Designing a minibinder against a HicB-like antitoxin

A tryptophan on a strand, close to a histidine, is the landmark of this site on a HicB-like antitoxin domain-containing protein. The site also takes in a helix of mixed acidic and nonpolar residues.

The target sequence is: MKFAPKGKGSGVKSHIFKVVIEEDRFEDGRKAYHASCPALWGCHTWGHTAEEALANIQEAVELYVEDLRAAGEPIPVDPDRGAVEWPSPSVAINV

The starting design, an 86-residue minibinder, is: QYKFKAKLKGGYKYSEEIKLLISEIWKILREIFKRLKNDEKKRKVFRKGLKVIHILEQGPPNAIINLEITKDGNFKLKIEDDEDLQ

In silico complex, binder last:
């Protein structure tokens, strides 16, 4: 563990947000993909593929968190909406 | 400068124009944030963008939305009533 928990010096924490990707449709019946982050109010977007929607929502979440930090506001920790704080940094890898 | 015009249709929550517009707003915010270094200015730009997304999400029926976004993060939103909103 490289970093201390929040509030102990320069600790770095991982904030993990559930995202939901759902198949959606335009008025003419063409496929779309809706991506949302339930813990962040108003944080949703669309893409033409599931991969695009995932990338778009990841960018939106990053901007949202940057704004919260700049305002000195707490980053949501709400397990019922899929927002959890991890006490140490995490890395996701493909093997 | 980015310019968008969309017509909201009563009883239908996310037209194609609105879905695409919301996705474009996030991309524009990312582009502006790459250039801005001032935290207060970033906050103002983000909050304006989020407010616009919220208005689009509520989708008042039969409204015409005109949105302009400058490269320095100024948003100009105009909502015009369609006669059916009365």
């Amino acid at each position: 563990m490289k970093f201390a928990p929040k509030g102990k010096g320069s600790g770095v924490k991982s904030h993990i947000f559930k995202v939901v990707i759902e198949e959606d449709r335009f008025e003419d019946g063409r496929k779309a993909y809706h991506a949302s982050c339930p813990a962040l109010w108003g944080c949703h977007t669309w893409g033409h593929t599931a991969e695009e929607a995932l990338a778009n929502i990841q960018e939106a979440v990053e901007l949202y968190v940057e704004d919260l930090r700049a305002a000195g506001e707490p980053i949501p920790v709400d397990p019922d909406r899929g927002a959890v704080e991890w006490p140490s940094p995490s890395v996701a890898i493909n093997v | 400068q980015y310019k968008f015009k969309a017509k909201l249709k009563g009883g239908y929550k996310y037209s194609e124009e609105i879905k695409l517009l919301i996705s474009e707003i996030w991309k524009i915010l990312r582009e502006i944030f790459k250039r801005l270094k001032n935290d207060e200015k970033k906050r103002k730009v983000f909050r304006k963008g989020l407010k616009v997304i919220h208005i689009l999400e509520q989708g008042p029926p039969n409204a015409i939305i005109n949105l302009e976004i400058t490269k320095d993060g100024n948003f100009k939103l105009k909502i015009e009533d369609d006669e059916d909103l009365q």

Every structure and outcome here is computed by a model, so the effects are plausible but untested. Each round mutates the binder and is compared with the running best, initially the starting design.

What happens with serine in place of Glu16 and asparagine in place of Ile53? The glutamate rests against the target's Phe26, while the isoleucine grazes its Gly42 and His44.

Prediction: The variant underperforms badly in silico, with no reliable binding arrangement. Both mutations reduce nonpolar surface, and either could be responsible.

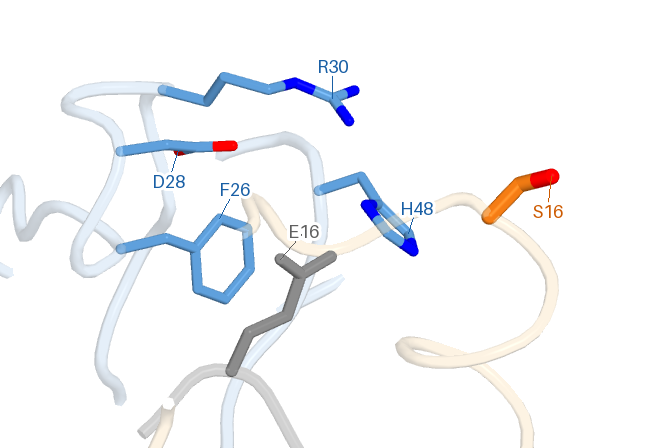
Serine in place of Glu16, overlaid on the earlier pose near target Phe26 and Asp28, with the old side chain gray, the new orange and the target blue. In every panel, a dashed line is a polar contact in that particular model; only those that persist from model to model count as bonds in the text.

How does the binder fare with lysine in place of Arg30 and valine in place of His54? The arginine forms a salt bridge with the target's Glu59, and the histidine lies against its Trp41.

Prediction: The effect is strongly negative, and the model cannot settle on a complex. Lysine preserves the charge, so suspicion falls on valine, which may be too short to reach the tryptophan.

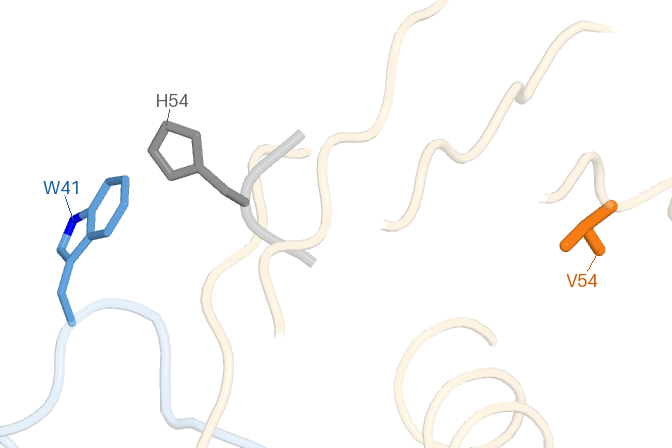
Valine in place of His54, overlaid on the earlier pose beside target Trp41.

Now consider threonine in place of Ser23, lysine in place of Arg30 and glutamate in place of Asp84. Ser23 brushes the target's Thr45, Trp46 and Asn56, Arg30 pairs with its Glu59, and Asp84 has no lasting contact. What follows?

Prediction: This design outperforms the start in silico and becomes the running best. Thr23 hydrogen-bonds to the target's Thr45 and Trp46 backbone, a plausible source of the gain. Lys30 keeps the salt bridge, which further implicates valine in the previous round.

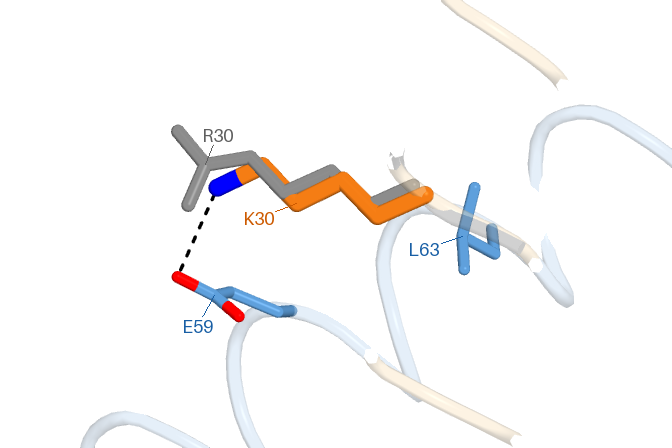
Lysine in place of Arg30, with target Glu59 and Leu63.

What about valine in place of Ile22, phenylalanine in place of Lys30 and arginine in place of Leu50? On the target, these positions touch His44 and Trp46, Glu59, and Gly42 and Tyr64, respectively.

Prediction: A large negative effect leaves no trustworthy pose. The salt bridge becomes impossible, and a charge enters a nonpolar contact, either of which could be costly.

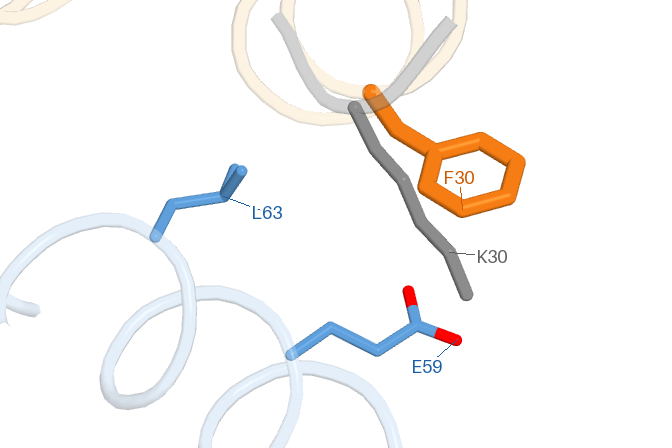
Phenylalanine in place of Lys30, overlaid on the earlier pose near target Glu59 and Leu63.

Take leucine in place of Lys27, glutamine in place of Arg43 and tyrosine in place of Phe46. Lys27 skims the target's Glu52 and Asn56, Arg43 meets its Ala71, and Phe46 nestles against its Leu63, Tyr64 and Asp67. Which way does this go?

Prediction: It underperforms by a wide margin in silico, and its placement is uncertain. The tyrosine hydroxyl may not fit, though removing positive charges near an acidic helix could also matter.

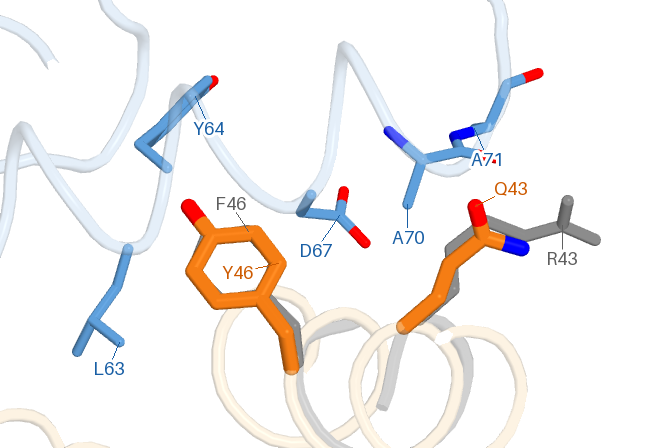
Tyrosine in place of Phe46 and glutamine in place of Arg43, with target Leu63, Tyr64, Asp67 and Ala71.

What comes of proline in place of Glu16, tyrosine in place of Lys30 and aspartate in place of Lys42? Glu16 contacts the target's Phe26 and Glu27, while the lysines pair with its Glu59 and Glu66.

Prediction: The effect is heavily negative, without a dependable complex. Neither lysine's salt bridge can survive, and Asp42 would probably repel the target's Glu66.

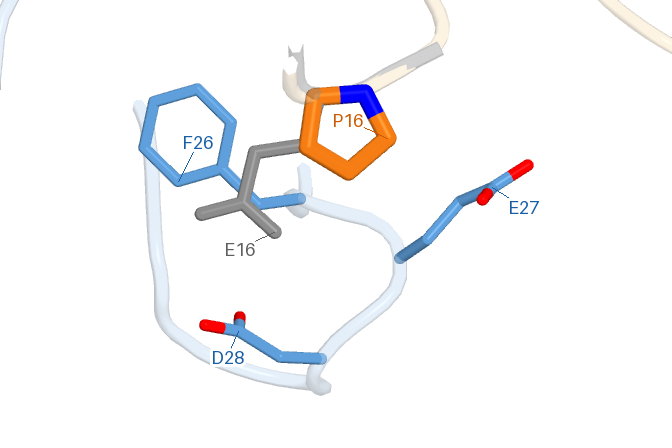
Proline in place of Glu16, near target Phe26, Glu27 and Asp28.

Suppose we put arginine in place of Lys34, glutamine in place of Lys51 and aspartate in place of Glu57. Only Glu57 steadily engages the target, hydrogen-bonding to its His44. What changes?

Prediction: The effect is positive, and all three mutations carry forward. Asp57 retains the bond, while the others still make no steady contact. A shorter side chain may hold that bond with less freedom, but the contacts do not explain the gain.

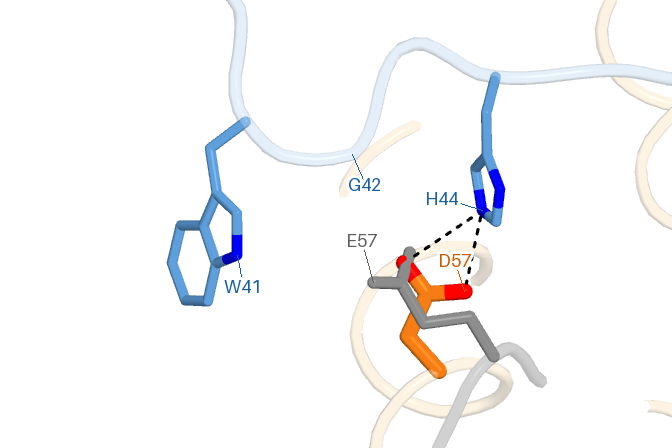
Aspartate in place of Glu57, with target Trp41, Gly42 and His44.

Where do methionine in place of Glu16, alanine in place of Leu29 and serine in place of Leu50 lead? Glu16 lies along the target's Phe26 and Glu27, Leu29 grazes its Leu63, and Leu50 covers its Gly42 and Tyr64.

Prediction: In silico, the variant severely underperforms and finds no convincing pose. Shrinking both leucines probably weakens packing at the interface or within the binder.

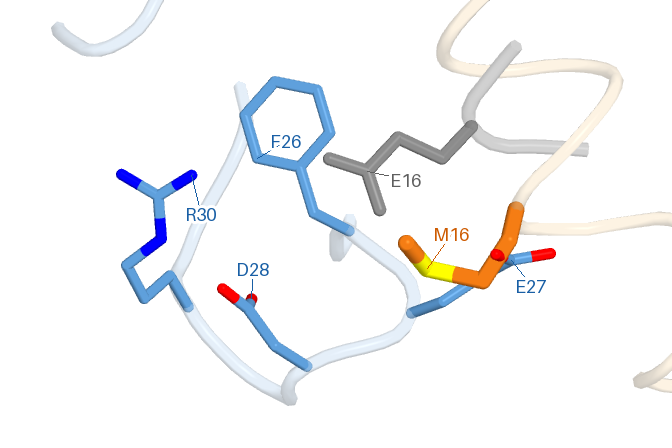
Methionine in place of Glu16, overlaid on the earlier pose near target Phe26 and Glu27.

How about tyrosine in place of Trp26, lysine in place of Phe33 and aspartate in place of Glu84? Trp26 presses on the target's Cys43 and Ala60 and hydrogen-bonds to its His44 backbone. Phe33 touches the target's Leu63 and Glu66, and Glu84 has no steady partner.

Prediction: The effect is negative, so the running best stands. Tyr26 bonds to the target's Gly42 backbone instead, and Lys33 pairs with Glu66, which the binder's Lys42 releases. Thr23 loses its bond to the target's Thr45, and Leu50 leaves Gly42, suggesting that the smaller ring shifts the fit.

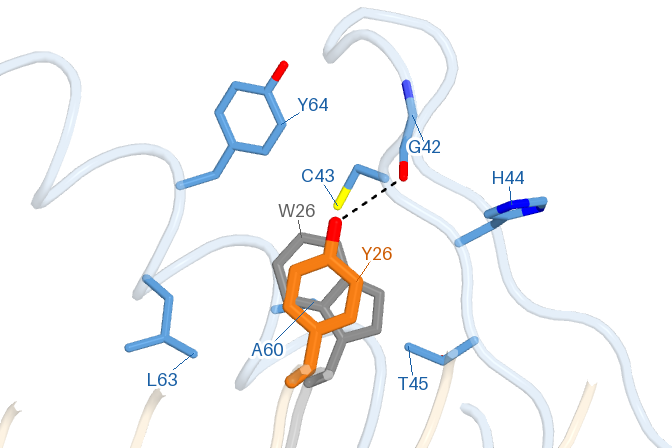
Tyrosine in place of Trp26, among target Gly42, Cys43, His44, Thr45 and Ala60.

What results from aspartate in place of Glu16 and leucine in place of Phe33? The glutamate sits against the target's Phe26 and like-charged Glu27, the phenylalanine against its Leu63 and Glu66.

Prediction: The pair outperforms the running best in silico and takes over. Asp16 adds hydrogen bonding with the target's Glu27 involving both backbones. This may outweigh Leu33 only brushing Leu63 and the binder's Lys42 losing its salt bridge.

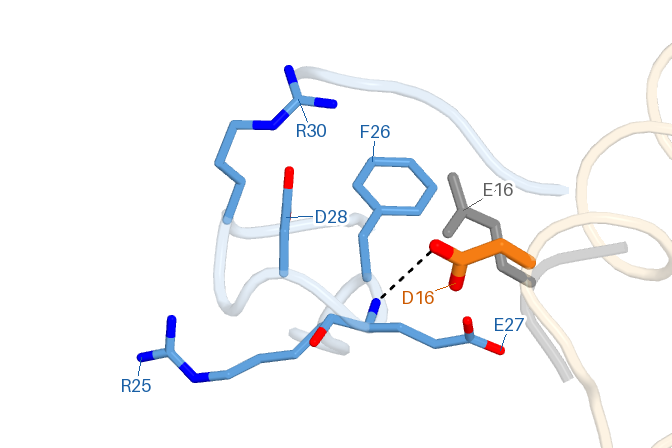
Aspartate in place of Glu16, with target Phe26, Glu27 and Asp28.

And what of glutamate in place of Lys30 with glutamine in place of Asp57? Lys30 pairs with the target's Glu59 and rests on its Leu63, while Asp57 bonds to its His44.

Prediction: The effect is sharply negative. Glu30 still touches Leu63 but faces a like charge, and Gln57 merely skims Gly42 and His44. The binder's Tyr14 and Ile22 also leave that histidine. Repulsion and the lost hydrogen bond probably both contribute.

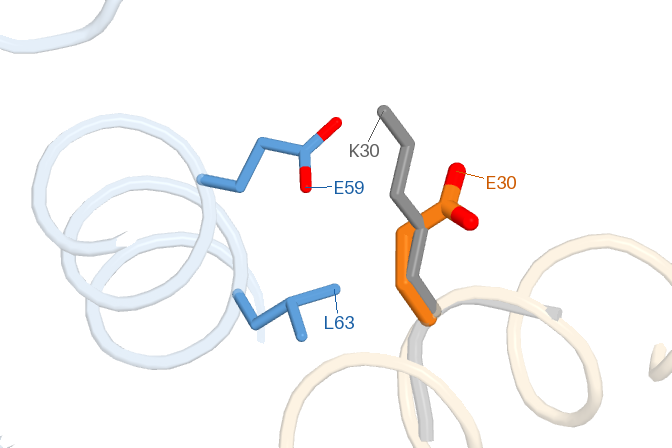
Glutamate in place of Lys30, beside target Glu59 and Leu63.

Consider histidine in place of Lys19 and arginine in place of Lys27. Lys19 forms a salt bridge with the target's Asp24, bonds to its Arg25 backbone and lies on its Trp46. Lys27 grazes the target's Glu52 and Asn56. What should we expect?

Prediction: The design greatly underperforms in silico, with no credible docking. Shorter and mostly neutral, histidine probably cannot cover lysine's jobs.

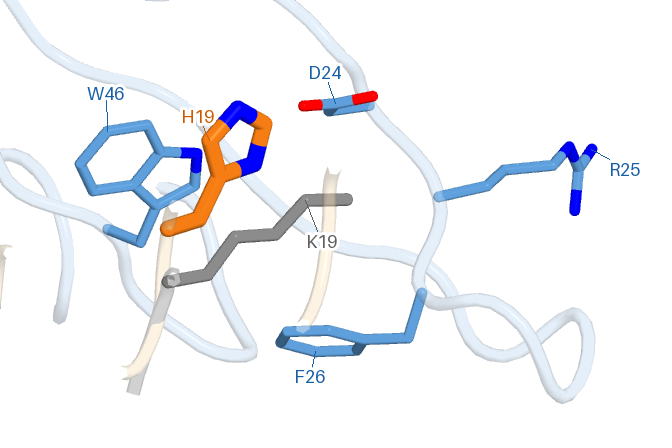
Histidine in place of Lys19, near target Asp24, Arg25 and Trp46.

What do tyrosine in place of Leu29 and proline in place of Phe46 do? Leu29 brushes the target's Leu63, and Phe46 fits against its Leu63, Tyr64 and Asp67.

Prediction: Their effect is strongly negative, and the pose is unresolved. Proline removes the aromatic ring and probably disrupts the binder's second helix.

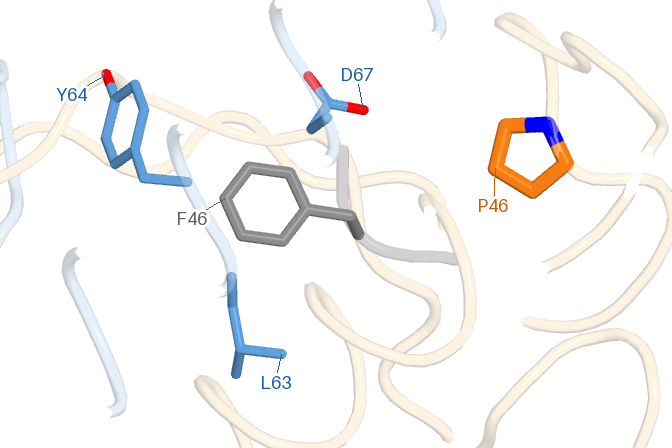
Proline in place of Phe46, overlaid on the earlier pose near target Leu63, Tyr64 and Asp67.

What if we use threonine in place of Lys19, asparagine in place of Arg43 and asparagine in place of Phe46? These positions reach the target's Asp24, Arg25 and Trp46, its Ala71, and the patch around its Tyr64, respectively.

Prediction: The variant underperforms drastically in silico and lacks a reliable complex. Short polar side chains probably supply neither the reach nor the packing.

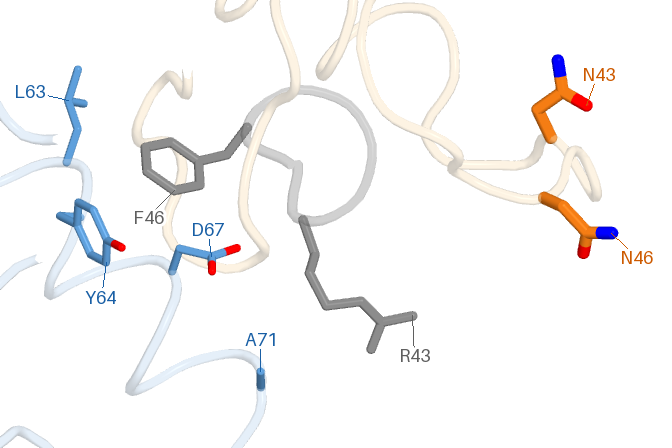
Asparagine in place of both Phe46 and Arg43, overlaid on the earlier pose near target Tyr64 and Ala71.

How do leucine in place of Lys30, valine in place of Arg43 and tryptophan in place of His54 fare? The original residues meet the target's Glu59 and Leu63, Ala71, and Trp41, respectively.

Prediction: A large negative effect comes with an uncertain pose. Extra nonpolar surface may not repay the lost salt bridge, and tryptophan could crowd its neighbors.

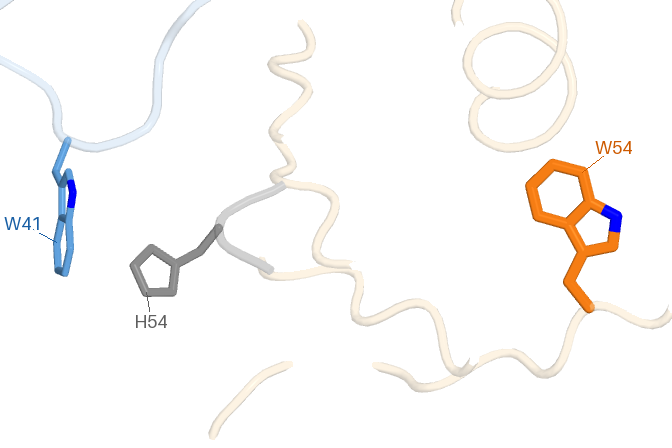
Tryptophan in place of His54, beside target Trp41.

Take leucine in place of Lys19, which links the target's Asp24, Arg25 and Trp46, and phenylalanine in place of Leu29, which skims its Leu63. What is the result?

Prediction: This pair badly underperforms in silico, and no placement is convincing. Leucine could pack on the tryptophan but cannot make the polar bonds, and the bulk of Phe29 may also hurt.

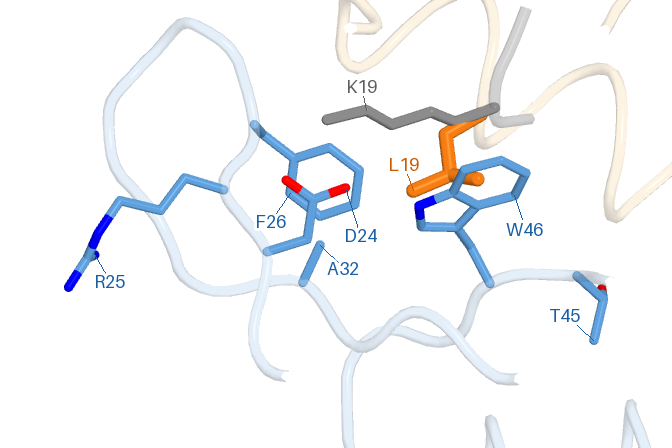
Leucine in place of Lys19, near target Asp24, Arg25 and Trp46.

What happens with tyrosine in place of Lys30 and threonine in place of Leu50? The lysine engages the target's Glu59 and Leu63, the leucine its Gly42 and Tyr64.

Prediction: The effect is deeply negative, with no settled complex. Losing the charge and shortening the nonpolar contact are both plausible causes.

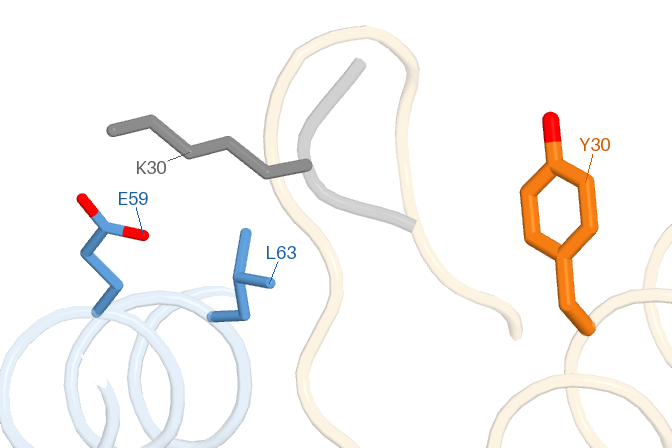
Tyrosine in place of Lys30, with target Glu59 and Leu63.

Consider glutamate in place of Asp16, glutamate in place of Asp57 and lysine in place of Asp81. Asp16 hydrogen-bonds to the target's Glu27 and Asp57 to its His44, while Asp81 has no steady contact. How does this compare?

Prediction: It underperforms the running best in silico. Glu16 gains a salt bridge with the target's Arg30 but nears its Asp28 and loses the bonds to Glu27. Glu57 only packs against the histidine, and Lys81 makes no lasting contact. The shorter acids seem better placed, although neither is tested alone.

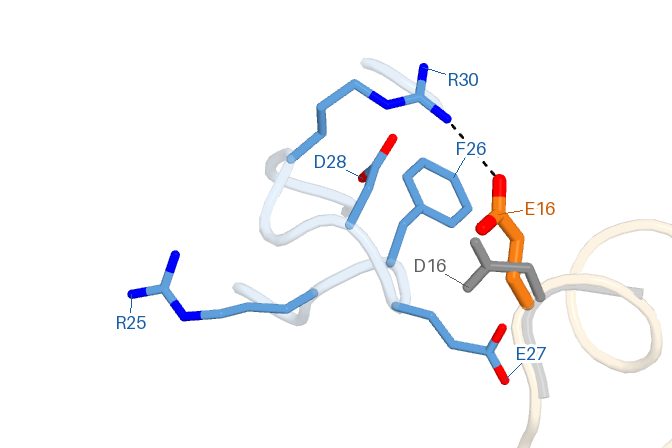
Glutamate in place of Asp16, with target Glu27, Asp28 and Arg30.

The overall best comes from round ten and far outperforms the start in silico, with a confidently modelled interface. It carries Asp16, Thr23, Lys30, Leu33, Arg34, Gln51, Asp57 and Glu84.

Its sequence is: QYKFKAKLKGGYKYSDEIKLLITEIWKILKEILRRLKNDEKKRKVFRKGLQVIHILDQGPPNAIINLEITKDGNFKLKIEDDEELQ

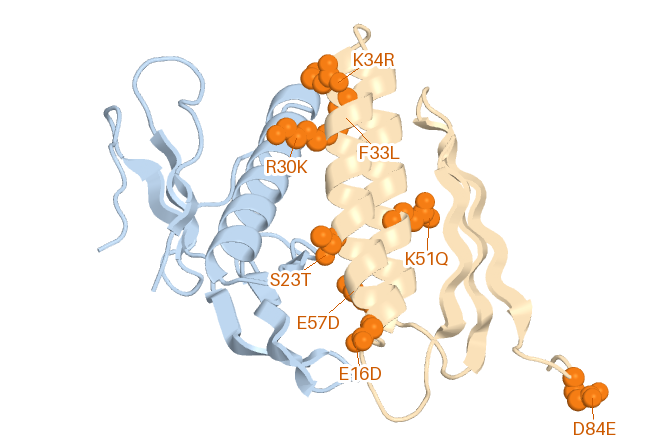
The final complex, with the target pale blue, the binder pale orange and the side chains that differ from the start as orange spheres.

What, then, does this target want? Along its strands and loops, the predictions favor binder Lys19 reaching Asp24, Thr23 bonding to Thr45, Trp26 bonding to the His44 backbone, and short acids at positions 16 and 57 for Glu27 and His44. The binder's Tyr14 and Ile22 cover the target's His44 and Trp46, and His54 meets its Trp41.

Along the target's helix, the predictions favor a positive side chain at binder position 30 for Glu59, with Phe46 and Leu50 packing around Tyr64, Arg43 on Ala71, and Arg47 pairing with Asp67 and Glu73. Since mutations come in groups, individual credit remains an inference. Still, the predictions argue against removing the positive charge at 19 or 30, shrinking Trp26, putting polar residues at 46 or 50, or placing proline within the second helix.